# Fitting a nanobody to a DUF669 domain-containing protein

Let's begin with a tyrosine. It sits on a strand of our target, a DUF669 domain-containing protein, and offers a binder both a ring to lean on and a hydroxyl to hydrogen-bond with.

Here is the target: MSFLNQNFDDVFEPKSVKEGEYQLRVLDAQTKTSAKTGGEYISAKLEIIGEPEAKDINHVMMLPTQNDDLKKKNSRLSAIANFLKACGLDPASTGNIQELIGCTCWAILIEETDPEYGMQNRIRKFVVGR

And here is our starting nanobody: QVQLQESGGGLVQPGGSLRLSCSASGSIYMIIEVGWYRQALGKQRELVANIDIDDSTIYIDSVKGRFTISRDNAKNMVYLQMNSLKPEDTAVYFCNAKILLAGRPFRDYPYWGQGTQVTVSS

The two are predicted to dock like this:
Amino acid sequence: MSFLNQNFDDVFEPKSVKEGEYQLRVLDAQTKTSAKTGGEYISAKLEIIGEPEAKDINHVMMLPTQNDDLKKKNSRLSAIANFLKACGLDPASTGNIQELIGCTCWAILIEETDPEYGMQNRIRKFVVGR
Amino acid sequence: QVQLQESGGGLVQPGGSLRLSCSASGSIYMIIEVGWYRQALGKQRELVANIDIDDSTIYIDSVKGRFTISRDNAKNMVYLQMNSLKPEDTAVYFCNAKILLAGRPFRDYPYWGQGTQVTVSS
């Protein structure tokens, strides 16, 4: 036993997964505000279910601002609504961002390369209606 | 961690153009937003232009129609094209970005560049 009372023999290097459809679990979700513009955004952290060696995924969605035209406002609300629906939540009655924590959803994932961190996954879109 | 480096400043005559660049280096998952501030001698630093993750842009009124902010996410570069420059545009220009870091606990932090001087004079 190490001084931490832990076994280090099976430590693995976290990986990305190949592009495809995966089930995710929301680990954390917060609304954050730009100090520069006053704009708000949702920042979420998700894990890939069934992929214990995979890196967690970060997902960011902007909330509408008063300066958005109708098309942009709709695009932003639609993205948020799709995430909520994919998690089994009703956008019209979800009262708190914390309701997302622990929810599961299906999503299409892609791989992207970071020069220092290596391959990482990003959500291309959520699958609604499962 | 992350460093921002501005370039492209210089001395230019009224009516001229400059293109500022902001290069972001380090372990970057996502640039949530990035903007240009300027600070003229004896003045407070002011936001000039901002671009967010959806390519939505904001400009202060005095630069609308003359300045264009853009970005190239593949290169982690942000640009400010400054046309029809006026003496009142003389300032140190700073980039500021809100960046989500790759490969670690999910954190986003504001980062500032060192600044690049723009001087518009006859």

Numbering is sequential along each chain, with no antibody scheme. Every structure we discuss, and every gain, loss or tie, is estimated by computation rather than measured.

That tyrosine is the target's Tyr41, met by the binder's Ile32, Lys98 and Asp108. The target also presents hydrophobic Val60 and Met62, polar Asn58, and positively charged Lys32, Lys36 and Arg76. Each variant is made from the best design so far and compared with it.

## 1. Tyr29→Thr

Our first change, Tyr29→Thr in CDR1, is computed to be strongly unfavorable. The binder's tyrosine rests against the target's Asn58 and Gln120 and hydrogen-bonds to the backbone of Asn58 and Asn121. With threonine, the nanobody cannot be placed reliably. Threonine has a hydroxyl too, but it probably lacks the reach. We keep the starting design.

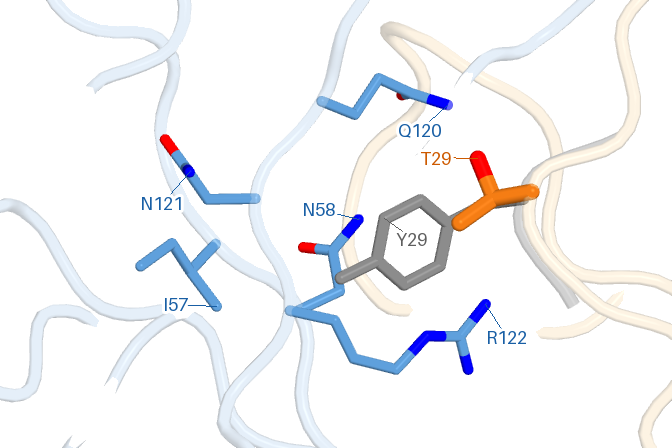
Tyr29→Thr is overlaid on the earlier pose, with the old side chain gray, the new one orange, and target residues including Asn58 and Asn121 blue. Here and below, any dashes link polar atoms that lie close in one sampled model; the discussion ignores those that don't recur across predictions.

## 2. Asp108→Glu

In CDR3, Asp108→Glu is also computed to be strongly unfavorable. The aspartate forms a salt bridge with the target's Lys32 and a hydrogen bond with its Tyr41, whereas the variant has no dependable binding geometry. Since the charge is unchanged, the extra methylene may be misplacing the carboxylate. Asp108 stays.

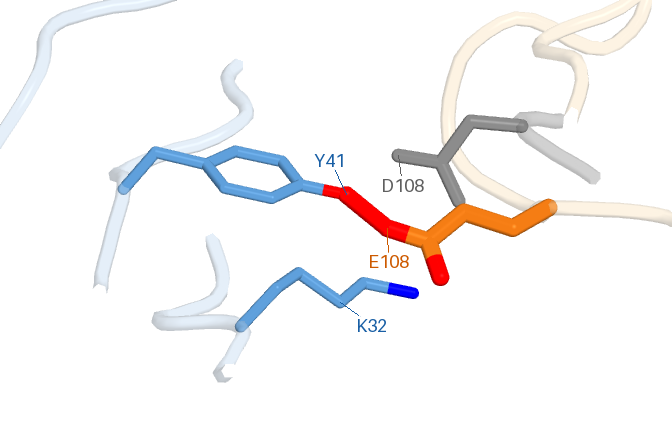
Asp108→Glu is shown beside the target's Lys32 and Tyr41.

## 3. Gly103→Ala and Phe106→Thr

Together, the CDR3 changes Gly103→Ala and Phe106→Thr are computed to be unfavorable. Beforehand, the glycine only grazes the target's Tyr117 and Gln120, while the phenylalanine lies across its Ser43, Ala44 and Lys45. Afterward, the placement is too uncertain to read contacts from. We cannot tell which change is responsible, and we keep neither.

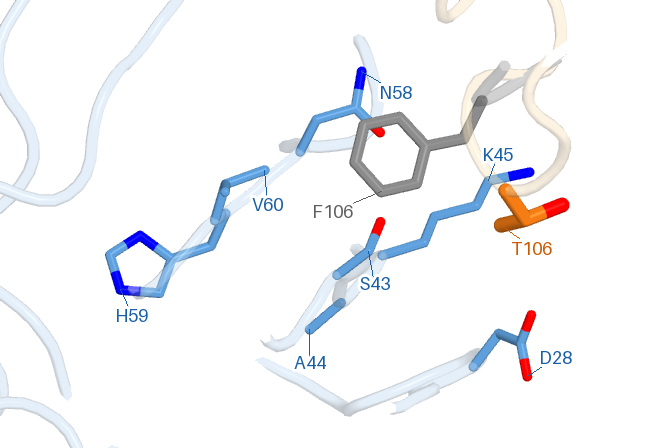
Phe106→Thr appears with target residues including Ser43, Ala44 and Lys45.

## 4. Ile28→Leu and Ile32→Arg

Back in CDR1, pairing Ile28→Leu with Ile32→Arg is computed to be highly unfavorable. The binder's Ile28 hardly meets the target's Asp114, but its Ile32 sits against the target's Tyr41. No convincing arrangement emerges for the variant. A long, charged arginine may suit that packing site poorly, although the leucine could contribute. Both isoleucines remain.

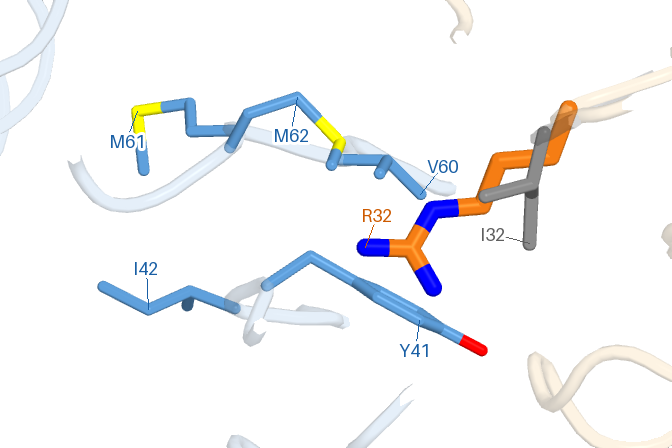
Ile32→Arg is superimposed on the earlier pose near the target's Tyr41, Val60 and Met62.

## 5. Asp108→Leu

Asp108→Leu is computed to be strongly unfavorable. Leucine can supply neither the salt bridge to the target's Lys32 nor the hydrogen bond to its Tyr41, and the binding mode becomes uncertain. Taken with the glutamate result, this suggests that both charge and length matter here. We still have the starting design.

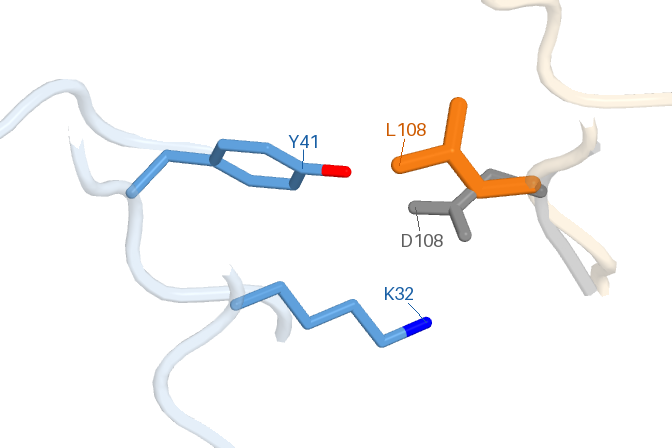
Asp108→Leu is laid onto the earlier pose beside the target's Lys32 and Tyr41.

## 6. Lys98→Leu

Now take Lys98→Leu in CDR3, which is computed to be favorable. The lysine hydrogen-bonds to the target's Tyr41, and the leucine instead packs against that tyrosine and the target's Ser34. Elsewhere, binder Glu33 gains a hydrogen bond to target Thr37, while binder Tyr37 loses its packing against target Lys36.

Why might this help? Leucine plausibly covers the ring without the cost of burying a positive charge near the target's lysines. This becomes the best design so far.

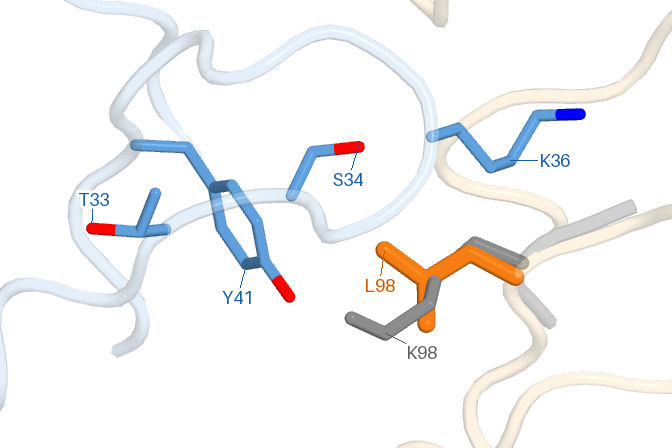
Lys98→Leu is shown among the target's Thr33, Ser34, Lys36 and Tyr41.

## 7. Pro105→Leu and Phe106→Gly

Further along CDR3, the combination of Pro105→Leu and Phe106→Gly is computed to be favorable. The proline has no consistent partner, and its replacement just brushes the target's Lys45 and Asn58. Glycine gives up the phenylalanine's packing on target Ser43, Ala44 and Lys45 for a faint touch on Asn58.

These contacts don't explain the gain. Removing a proline and adding a glycine may let the loop settle differently, but neither change is tested alone. We carry both forward.

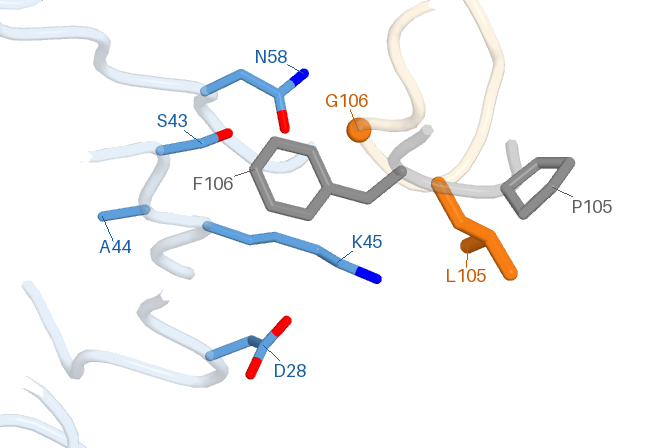
Pro105→Leu and Phe106→Gly appear with target residues including Ser43, Lys45 and Asn58.

## 8. Ser27→Asn

The effect of Ser27→Asn in CDR1 is computed to be about neutral. At this stage the serine hydrogen-bonds to the target's Glu116, while asparagine finds no lasting contact. Gains elsewhere may compensate, including a hydrogen bond from binder Tyr37 to the backbone of target Lys36. We keep the serine.

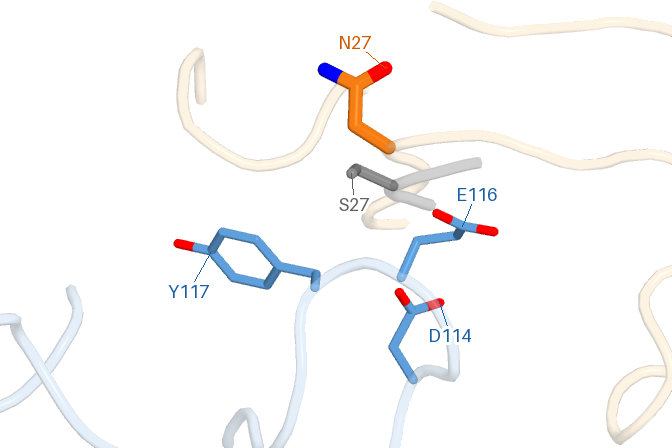
Ser27→Asn is shown near the target's Asp114, Glu116 and Tyr117.

## 9. Ser56→Leu

Moving to CDR2, Ser56→Leu is computed to be unfavorable. Serine only skims the target's Asp68 and Arg76, whereas leucine presses against Arg76. Notice that added contact need not help: a bulky hydrophobic group may be a poor match for these charged surroundings. The change is dropped.

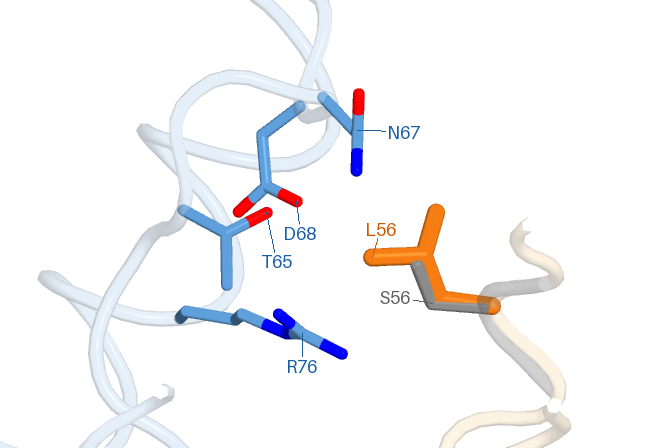
Ser56→Leu is drawn with the target's Thr65, Asn67, Asp68 and Arg76.

## 10. Leu100→Ile

Leu100→Ile, an exchange of isomers in CDR3, is computed to be favorable. Both side chains pack against the target's Asn58, and the binder's Glu33 and Asn50 actually lose contacts with the target's Thr37. So the contacts offer no clear reason, though branching nearer the backbone might steady the loop. The isoleucine joins the best design so far.

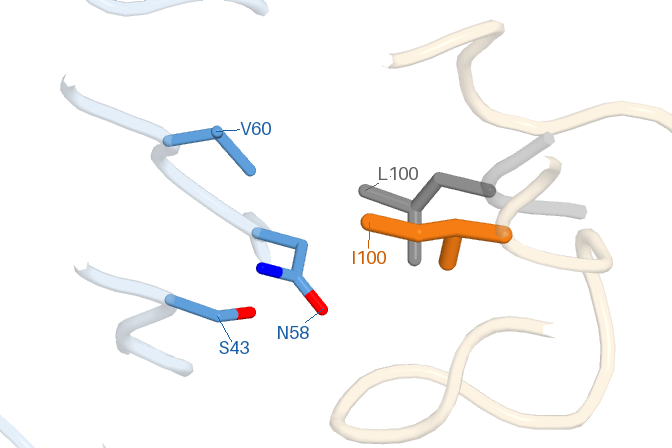
Leu100→Ile is shown beside the target's Ser43, Asn58 and Val60.

## 11. Gly26→Leu and Tyr29→Phe

A CDR1 variant with Gly26→Leu and Tyr29→Phe is computed to be strongly unfavorable. The glycine lightly touches the target's Asp114 and Glu116, and leucine settles against its Tyr117. Phenylalanine loses the tyrosine's close packing and its hydrogen bonds, including those to the backbone of target Asn58 and Asn121, leaving only glancing contacts.

The missing hydroxyl is a reasonable suspect, but replacing the glycine could also shift the loop. Neither change is kept.

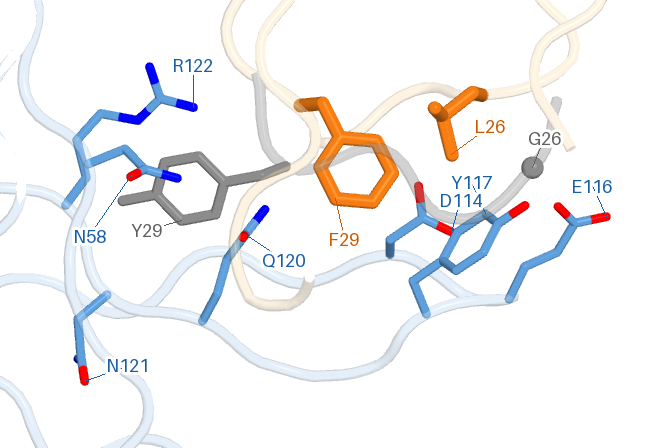
Gly26→Leu and Tyr29→Phe appear with target residues including Asn58, Tyr117, Asn121 and Arg122.

## 12. Ile32→Leu and Asp52→Gln

Combining Ile32→Leu in CDR1 with Asp52→Gln in CDR2 is computed to be highly unfavorable. Leucine retains isoleucine's packing partners, the target's Tyr41 and Val60. Glutamine, however, replaces a salt bridge to target Arg76 with a hydrogen bond and loses the packing on target Met62. Nearby, binder Ile53 and Asp54 lose their contacts with target Val60 and Lys72, respectively.

Weaker charge pairing could explain this, though we cannot rule out the leucine's shape. We discard both changes.

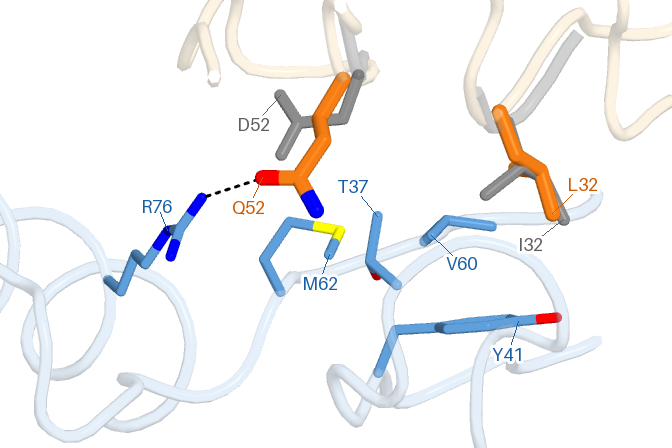
Ile32→Leu and Asp52→Gln are shown with the target's Tyr41, Val60, Met62 and Arg76.

## 13. Glu33→Leu and Asn50→Tyr

With Glu33→Leu in CDR1 and Asn50→Tyr in CDR2, the result is computed to be strongly unfavorable. The glutamate hydrogen-bonds to the target's Ser34, and the asparagine both hydrogen-bonds to and packs against its Lys36. The variant has no trustworthy docked position. Lost polar contacts, crowding by the tyrosine, or both could be responsible, and the original residues stay.

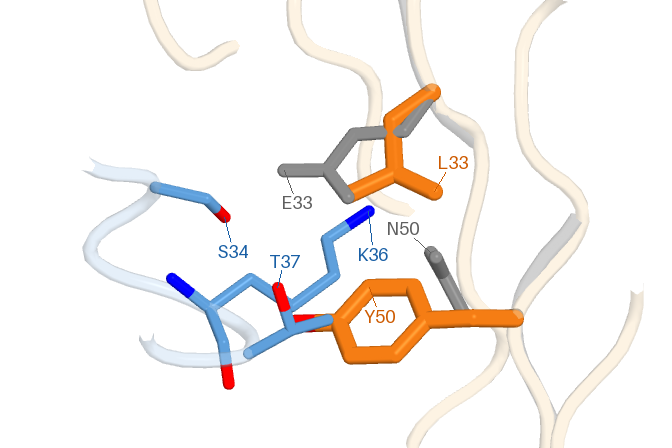
Glu33→Leu and Asn50→Tyr are overlaid on the earlier pose by the target's Ser34, Lys36 and Thr37.

## 14. Met30→Leu and Asp52→Glu

Met30→Leu in CDR1 plus Asp52→Glu in CDR2 is computed to be essentially neutral. Leucine takes over methionine's packing on the target's Val60 and Arg122, and glutamate preserves the contact with its Met62 and the salt bridge to its Arg76.

Binder Asp54 lets go of target Lys72, just as in the glutamine variant, so that loss seems tolerable. The comparison points toward the charge at binder position 52, although the accompanying changes differ. The best design so far stands.

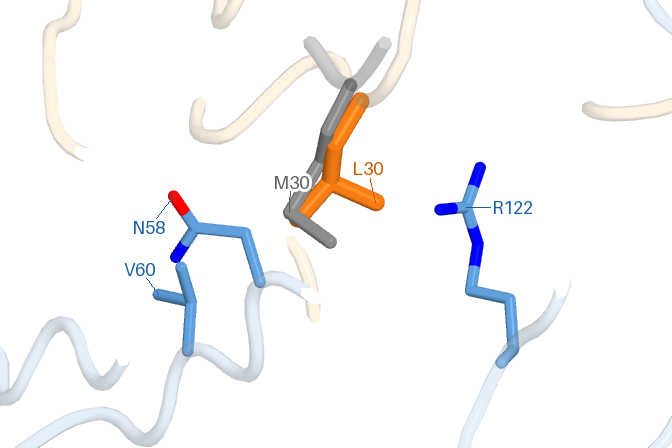
Met30→Leu is drawn beside the target's Asn58, Val60 and Arg122.

## 15. Tyr29→Thr

Tried on the best design so far, Tyr29→Thr is again computed to be strongly unfavorable. This time we can read the contacts. Threonine still packs against the target's Asn58, and its backbone still bonds to target Gln120 and Arg122. But it loses the packing on target Ile57, Gln120 and Arg122, along with the side-chain hydrogen bonds to Arg122 and the backbone of Asn58 and Asn121. The position appears to need a hydroxyl held out on a ring, so tyrosine stays.

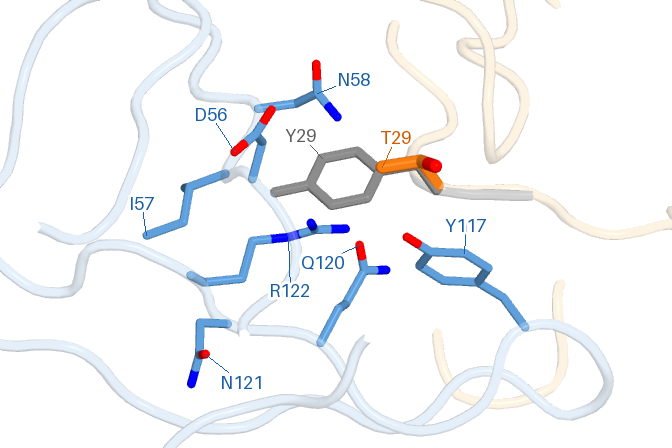
Tyr29→Thr is shown among target residues including Ile57, Asn58, Gln120, Asn121 and Arg122.

## What this target wants from a binder

The overall best is variant 10, carrying Lys98→Leu, Leu100→Ile, Pro105→Leu and Phe106→Gly, all in CDR3. It is computed to be far more favorable than the start, with a confidently predicted interface.

Its sequence is: QVQLQESGGGLVQPGGSLRLSCSASGSIYMIIEVGWYRQALGKQRELVANIDIDDSTIYIDSVKGRFTISRDNAKNMVYLQMNSLKPEDTAVYFCNALIILAGRLGRDYPYWGQGTQVTVSS

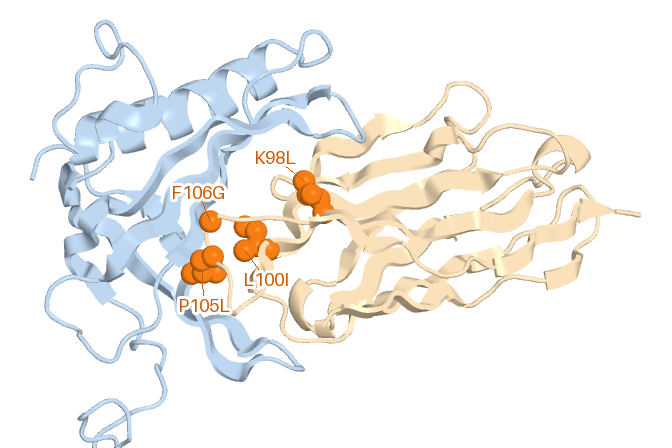
The final complex shows the target in pale blue, the binder in pale orange, and side chains that differ from the start as orange spheres.

First, the predictions favor keeping precise polar anchors. On the binder, that means tyrosine at 29 to reach the target's backbone, and aspartate at 108 to meet its Lys32 and Tyr41. Paired changes suggest, more tentatively, an acid at 52 facing target Arg76, and polar residues at 33 and 50 facing target Ser34 and Lys36.

Second, they favor aliphatic packing, with leucine at 98 against target Tyr41 and isoleucine at 100 against target Asn58. The binder's Leu105 and Gly106 are favored as a pair. In the final model, the leucine lies against target Lys45 and Asp56 through Asn58, and the glycine's backbone hydrogen-bonds to Asn58. Near target Val60, isoleucine remains the safest choice at binder position 32, while 30 appears to accept methionine or leucine.

Finally, the predictions argue against trimming the binder's Tyr29, lengthening its Asp108 or making it hydrophobic, and putting leucine at 56 among the target's charges. Around the tyrosine where we began, they favor hydrophobic side chains for packing and a short acid for the hydrogen bond.